The target was the ShTK domain protein of Toxocara canis, possibly a single domain of it.

Target sequence: MPETPGIILLSAGVTPAPGGCEDTATNCAMYASYCFIQPYSRTVQRRCKKTCNVCDCQDTDANCASQMNNCDSEDVRTKCQLTCGHCGGCSDDANNCALMSYLCNDATFGSVMKARCKKTCNFC

Starting nanobody, numbered sequentially along its chain: EVQLQASGGGLVQPGGSLRLSCAASGITVSSYLISWYRQAPGKQREVVATISEDGIITYQDSVEGRFTISRDMAKNTVYLQMNSLKPEDTAVYFCNAFGDGDDLEMYWGQGTQVTVSS

Predicted starting complex, target first:
């Protein structure tokens, strides 16, 4: 009786499925508070996409790496969100942020402003 | 062991100047993102100025034009030149180093007090 070695046909050209969104650093939990703090967010969002919840973020311009000096311009901020560490949207979560902008660095309300009014207070 | 030693604080009159120094050992400052932070009493620590590995510099809006971050590779030291000081600049100033090696690495220096008062 011939011994049939298990015939395992290797699938030629099998492309790995797009990977799940995973952190590439092992200590992302320690840096979660830096996910949205410039300039640390540039590295933390890149290494810790799952922890920062920015898995769907990508640059829309091929030249983003050469534009890191311009991350504060509206054009680069919009097109180079991942390269500049601006993923997660630079937006306010409250409707009254403009009226409350004098509180951005207030000793009592500053932490709420950083959480709810990130764009108005330039925290992103 | 990595150490960041911040120095150069003191008491100065409004309009005066100070230069802070952050001397590093155990790392090379040009391989890290180096930042100056400050913390006023009752307030959260805030970033003031940064210099990246590639020499990209950023400033907080309130200090731009008055403060200058620089580094001296031979002394492995980062400086914060603070001019036109205001009472609002009164705080403990800290240096910070952030690197991206096999994992993320962050180091803090001890603070140095800056007091701007007449």
């Amino acid at each position: 009786m011939p011994e049939t070695p298990g015939i395992i046909l290797l699938s030629a050209g099998v492309t790995p499925a797009p990977g799940g969104c995973e952190d590439t650093a092992t200590n992302c939990a320690m840096y979660a508070s830096y996910c949205f703090i410039q300039p640390y967010s540039r590295t933390v969002q890149r290494r810790c996409k799952k922890t920062c919840n920015v898995c769907d973020c990508q640059d829309t311009d091929a030249n983003c790496a050469s534009q890191m000096n311009n991350c504060d311009s509206e054009d680069v901020r919009t097109k180079c969100q991942l390269t500049c560490g601006h993923c997660g949207g630079c937006s306010d979560d409250a409707n009254n942020c403009a009226l409350m902008s004098y509180l951005c660095n207030d000793a009592t309300f500053g932490s709420v402003m950083k959480a709810r009014c990130k764009k108005t207070c330039n925290f992103c | 062991e990595v150490q960041l030693q911040a120095s150069g604080g003191g008491l100065v009159q409004p309009g005066g100047s100070l230069r802070l120094s952050c001397a590093a050992s155990g790392i090379t400052v040009s391989s890290y993102l180096i930042s100056w932070y400050r913390q006023a009493p009752g307030k959260q620590r805030e970033v003031v100025a940064t210099i990246s590995e590639d020499g990209i510099i950023t400033y907080q809006d309130s200090v731009e034009g008055r403060f200058t971050i620089s580094r001296d590779m031979a002394k492995n030291t980062v400086y914060l030149q603070m001019n036109s000081l205001k009472p609002e600049d009164t705080a403990v100033y800290f240096c910070n180093a952030f690197g991206d090696g096999d994992d993320l690495e962050m180091y803090w220096g001890q603070g140095t007090q800056v007091t701007v008062s007449s």

All structures and effects on binding were computed from modelled interfaces, not measured.

Step 1 was Phe98Lys + Leu104Ile + Met106Gly, in the binder's CDR3 loop. All three original residues touched target Tyr31, and Phe98 and Met106 also met target Tyr40. Adding these swaps was predicted to make binding much weaker. No reliable pose emerged, perhaps because the tyrosines lost their hydrophobic cover.

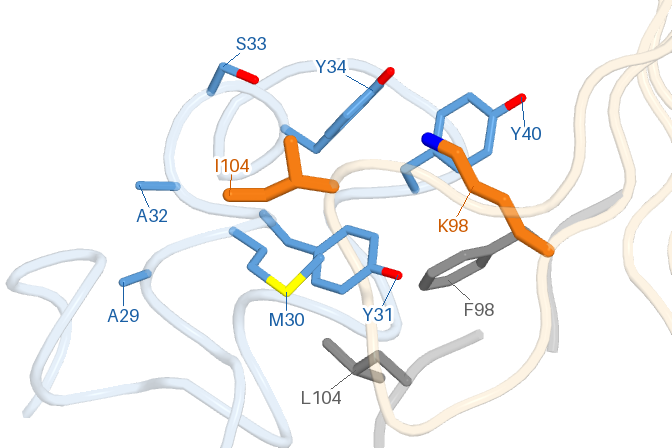
Leu104Ile + Phe98Lys on the parent's pose near target Tyr31, Tyr34 and Tyr40, with old side chains gray, new ones orange and target residues blue. The close-ups each come from a single predicted structure, whose polar contacts are dashed; a bond that most other predictions lack is treated as absent in the text.

Step 2 was Asp100Glu + Asp103Gly + Met106Leu. Binder Asp100 formed salt bridges with target Arg46 and Arg47, Asp103 hydrogen-bonded to target Thr26, and Met106 lay against target Tyr31, Tyr34 and Tyr40. Predicted affinity was lower than that of the parent, the best design so far. Glu100 kept both bridges, but Gly103 only grazed the target and Leu106 reached only target Tyr31. These losses probably outweighed new backbone bonds from binder Asp102 to target Thr26.

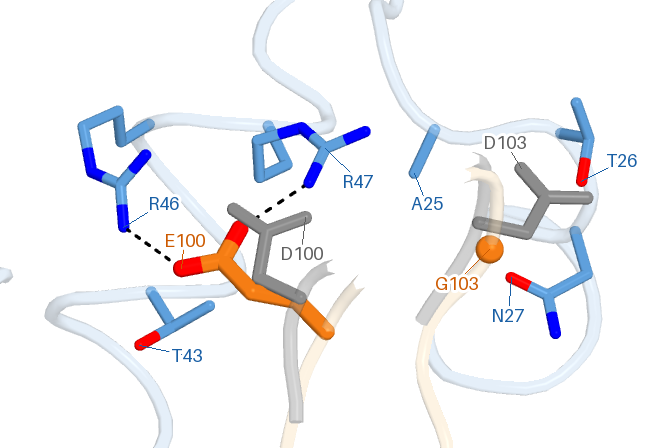
Asp100Glu + Asp103Gly beside target Thr26, Arg46 and Arg47.

Step 3, Asp100Leu + Gly101Glu, replaced the bridging aspartate and a glycine whose backbone bonded to target Arg47. Under this variant, interaction was predicted to be strongly disfavoured. The binder could not be placed with confidence, suggesting that a neighbouring acid could not substitute for the lost charge.

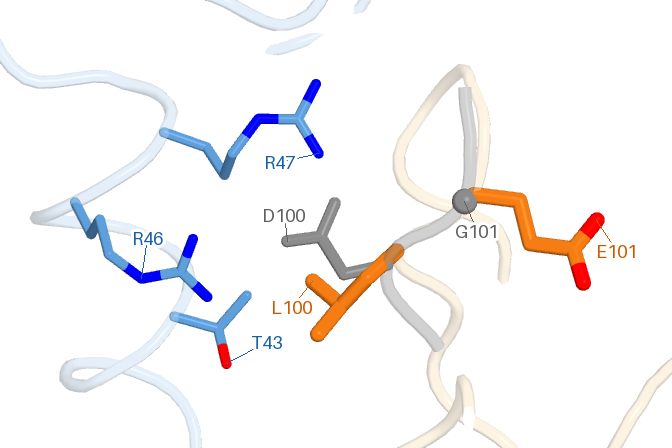
Asp100Leu + Gly101Glu near target Thr43, Arg46 and Arg47.

Step 4 was Thr50Trp + Phe98Tyr + Gly101Asn. Thr50, in CDR2, had no steady partner; Phe98 rested on target Tyr31, Tyr40 and Thr43. The swaps were expected to weaken binding. Trp50 reached target Pro39 and Tyr98 kept the ring's contacts, but binder positions 101 and 102 lost their backbone bonds to target Arg47. The loop may have needed glycine's flexibility.

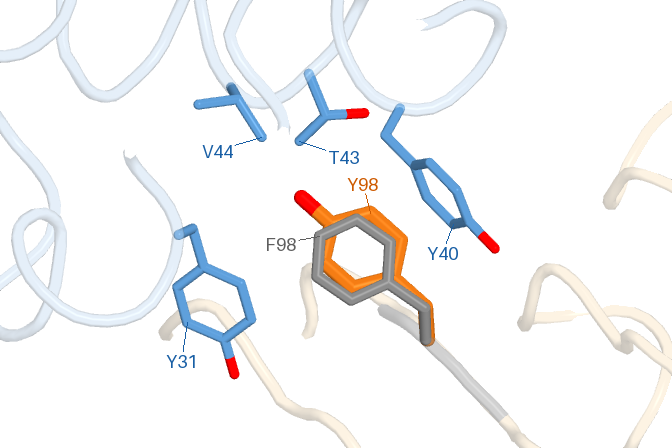
Phe98Tyr among target Tyr31, Tyr40 and Thr43, with the parent laid onto the new pose.

Step 5, Asp100Gln + Met106Leu, altered the binder's contacts with the target's arginine pair and tyrosine cluster. Computed affinity fell far below the parent's, with no dependable pose. Glutamine can hydrogen-bond but carries no charge, a plausible reason for a steeper loss than in step 2.

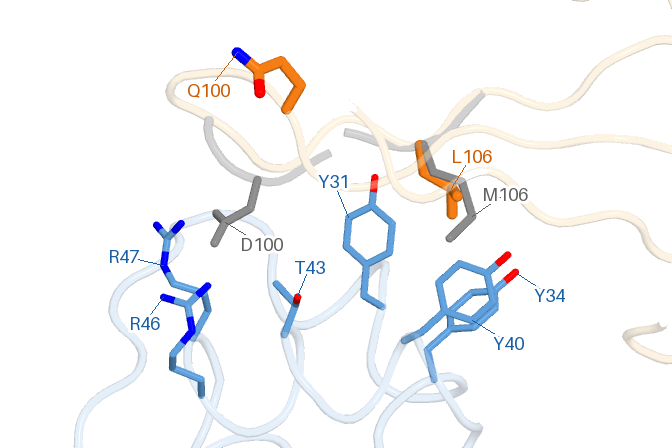
Asp100Gln + Met106Leu on the parent's pose, near target Tyr31, Tyr34, Arg46 and Arg47.

Step 6 was Asn96Pro + Phe98Trp + Leu104Ala. Asn96 brushed target Tyr40, Phe98 sat against it, and Leu104 touched target Ala25, Tyr31 and Arg47. Modelled interaction was heavily disfavoured, and the pose was uncertain. Proline might have distorted the loop's base, tryptophan crowded the tyrosines, or alanine left a gap.

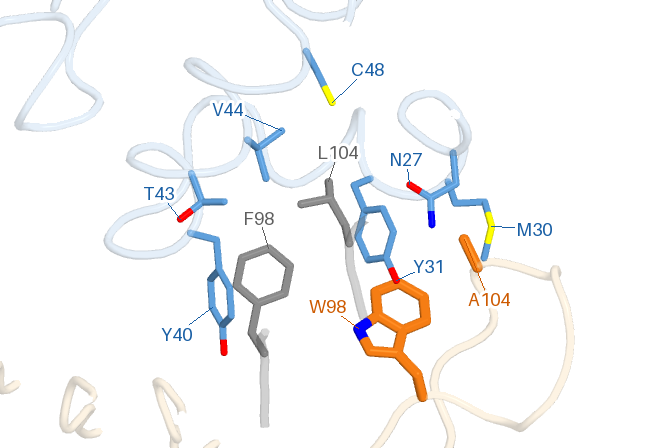
Phe98Trp + Leu104Ala on the parent's pose, near target Asn27, Tyr31 and Tyr40.

Step 7, Phe98Leu + Gly101Lys + Leu104Asn, changed CDR3 residues contacting target Tyr31 and Arg47. Adding it was predicted to weaken binding greatly. No trustworthy contacts could be read, but lysine near arginines and reduced nonpolar packing were both plausible costs.

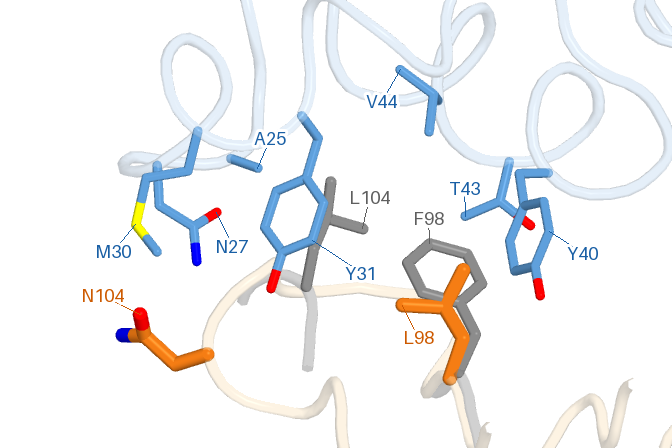
Leu104Asn + Phe98Leu on the parent's pose, near target Ala25, Tyr31 and Tyr40.

Step 8 was Leu33Phe + Ser35Trp + Gly101Thr. In CDR1, Leu33 leaned on target Pro39 and Tyr40, while Ser35 skimmed the latter. Predicted affinity was far lower than the parent's, without a settled pose. Two added rings may have overfilled this patch, or threonine may have constrained CDR3.

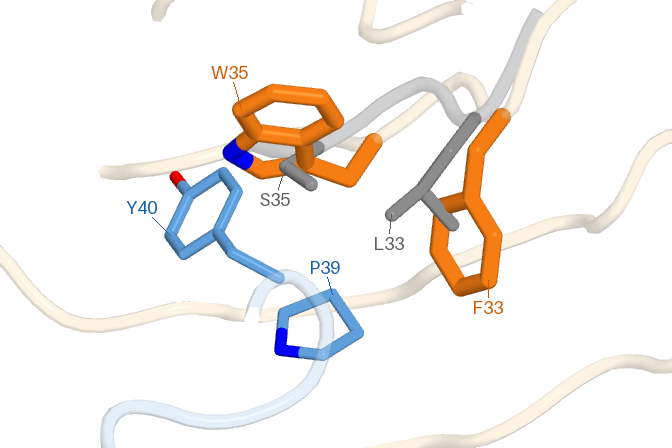
Leu33Phe + Ser35Trp beside target Pro39 and Tyr40.

Step 9, Asp100Tyr + Asp103Ser + Leu104Gly, replaced side chains that met target Arg47, Thr26 and Tyr31, respectively. Interaction was computed to be strongly disfavoured. No convincing complex formed, possibly because charge pairing and hydrophobic packing were removed together.

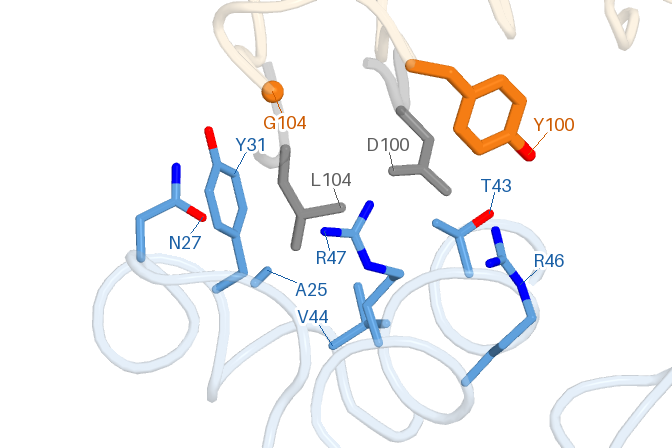
Asp100Tyr + Leu104Gly on the parent's pose, near target Tyr31, Arg46 and Arg47.

Step 10, Asp100Ser + Gly101Tyr, changed two residues that held target Arg47. These swaps were expected to make binding much weaker. The pose was unresolved; serine cannot form a salt bridge, and tyrosine may have strained the loop.

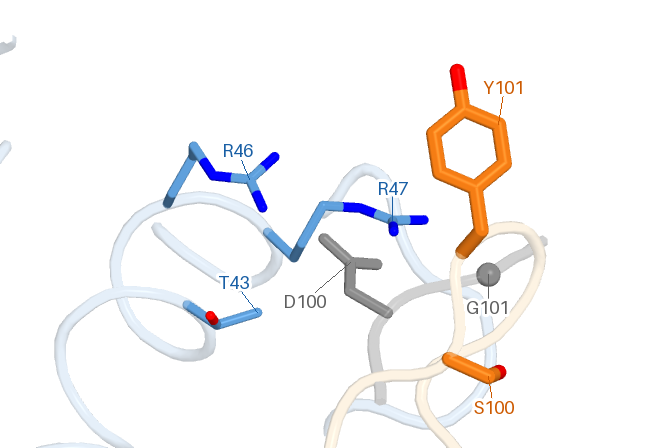
Asp100Ser + Gly101Tyr on the parent's pose, near target Thr43, Arg46 and Arg47.

Step 11 was Leu33Thr + Asp103Leu + Met106Leu, at positions touching target Pro39, Thr26 and Tyr34, respectively. Modelled affinity dropped far below the parent's, and no reliable pose emerged. Leucine lacks aspartate's hydrogen-bonding side chain and threonine offers less nonpolar surface, so several losses may have combined.

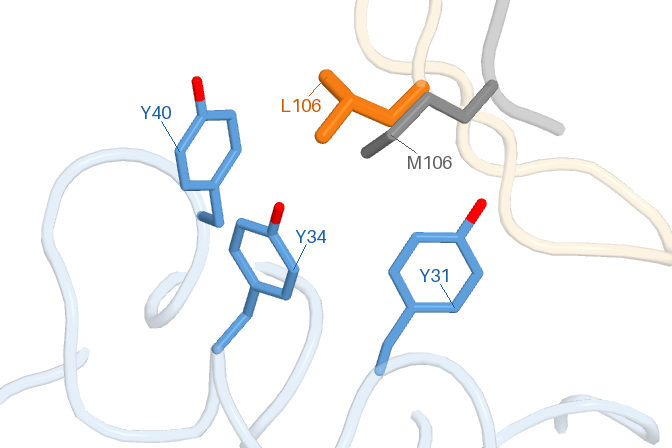
Met106Leu beside target Tyr31, Tyr34 and Tyr40.

Step 12, Ser31Ile + Asp54Gly, changed CDR1 and CDR2 residues with no stable target contact. Interaction was predicted to be essentially unaffected, and the parent was retained. Ile31 found no partner and Gly54 only brushed target Asn69, consistent with peripheral positions.

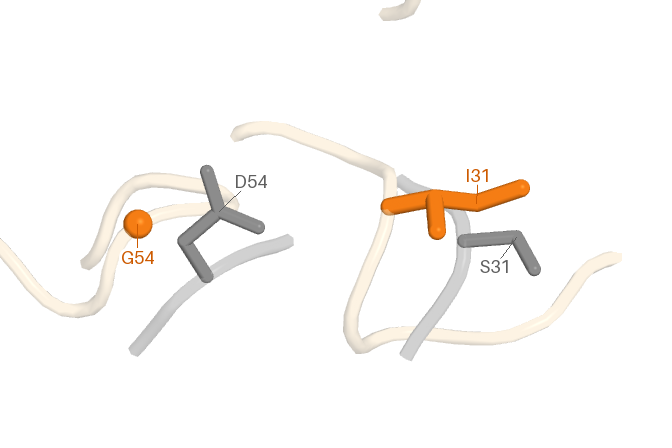
Asp54Gly + Ser31Ile, with no target residue close enough to draw.

Step 13, Asp100Val + Asp103Leu, replaced the acids facing the target's arginine pair and its Thr26. Adding both was predicted to weaken binding sharply. The binder had no dependable placement, probably because nonpolar side chains could not satisfy these polar partners.

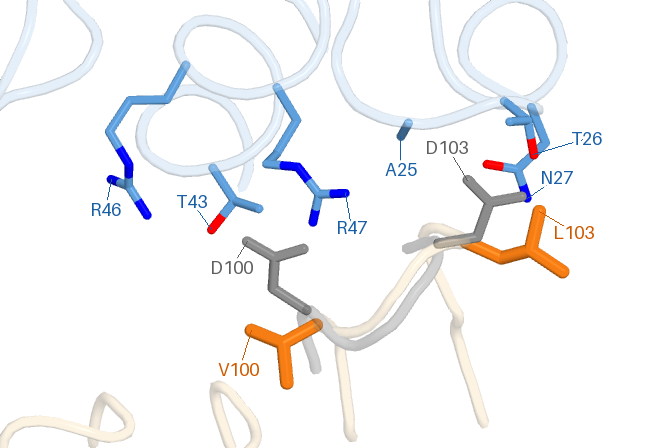
Asp103Leu + Asp100Val near target Thr26, Asn27, Arg46 and Arg47.

Step 14 was Ser52Asp + Asp54Gly, at CDR2 positions lacking steady partners. Predicted affinity was higher, and the variant became the parent. Asp52 formed a salt bridge with target Arg42, while Gly54 stayed free. Binder framework residues Gly42, Lys43 and Gln44 also gained contacts around target Asn105 and Ala107. The bridge was a plausible cause, though Ser52Asp was never tested alone.

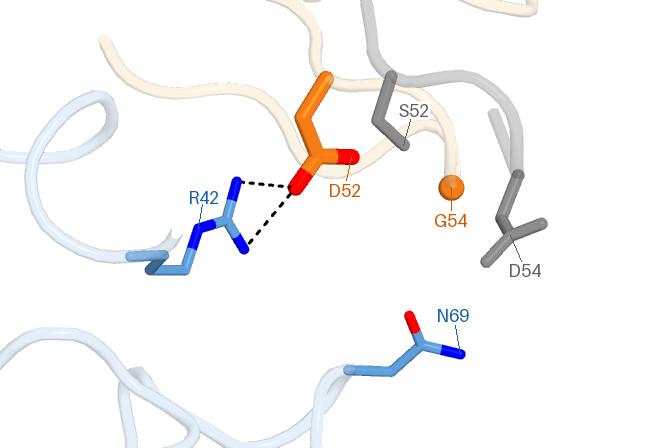
Ser52Asp + Asp54Gly near target Arg42 and Asn69.

Step 15 was Ser31Ile + Leu33Ile + Asp100Glu. Ser31 had no steady contact, Leu33 touched target Pro39 and Tyr40, and Asp100 bridged target Arg46 and Arg47. Under this variant, interaction was predicted to be favoured, and all three swaps were carried forward. Ile33 and Glu100 kept the same partners, and Ile31 had none. Binder Tyr37 and Val47 gained target Asn95, and Asp52 reached target Pro39, while the framework contacts from step 14 disappeared. The binder may have shifted, but the contacts did not single out a responsible swap.

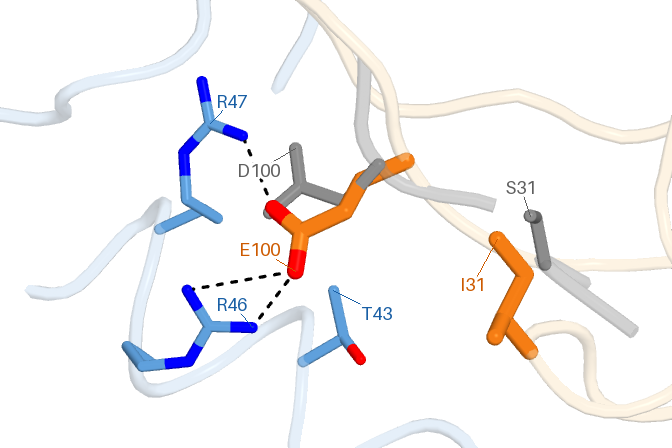
Asp100Glu + Ser31Ile, with target Thr43, Arg46 and Arg47.

Step 16 was Ile33Leu + Asp103Gly. Ile33 lay against target Pro39 and Tyr40, and Asp103 bonded to the backbone and side chain of target Thr26. The pair was expected to make binding much weaker, so the parent stayed. Leu33 kept only target Pro39, Gly103 made only glancing contact, and binder Ser35, Val47 and Thr50 lost contacts, although Asp102, Leu104 and Met106 gained some. As in step 2, losing the aspartate's hydrogen bonds probably contributed.

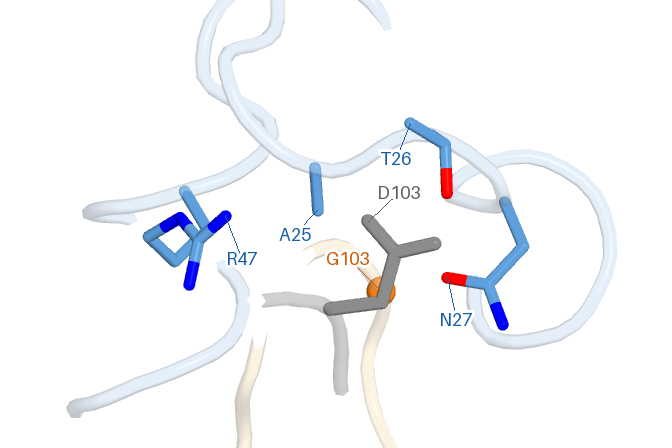
Asp103Gly near target Ala25, Thr26, Asn27 and Arg47.

The best design came from step 15 and carried Ser31Ile + Leu33Ile + Ser52Asp + Asp54Gly + Asp100Glu. It was predicted to bind far better than the start, with moderate confidence in the interface.

Final sequence: EVQLQASGGGLVQPGGSLRLSCAASGITVSIYIISWYRQAPGKQREVVATIDEGGIITYQDSVEGRFTISRDMAKNTVYLQMNSLKPEDTAVYFCNAFGEGDDLEMYWGQGTQVTVSS

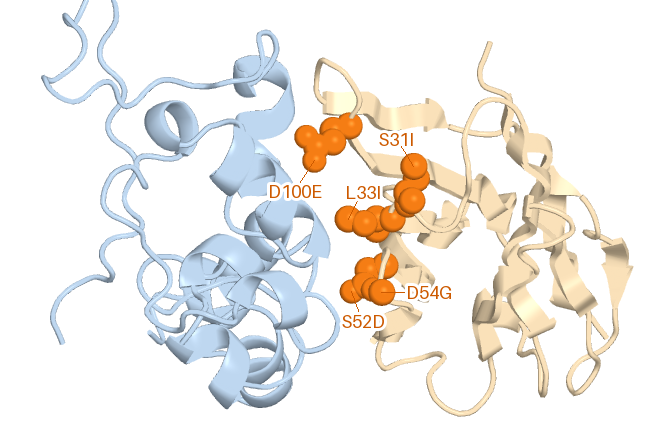
The final complex, with the target pale blue, the binder pale orange and side chains changed from the start as orange spheres.

The predictions favoured acids facing the target's arginines: binder Glu100 or Asp100 against target Arg46 and Arg47, and binder Asp52 against target Arg42. They also favoured binder Asp103 for hydrogen bonding to target Thr26, and a flexible glycine at binder position 101. The target's Tyr31, Tyr34, Pro39 and Tyr40 were best covered by the hydrophobic binder residues Phe98, Leu104, Met106 and Ile33, with binder Ser35 and Tyr37 hydrogen-bonding to target Tyr40.

Because swaps always came in groups, the warnings for individual positions remained inferences. The predictions went against binders with an uncharged residue at 100, anything larger than glycine at 101, no aspartate at 103, bulky rings at 33 and 35, or altered packing at 98, 104 and 106.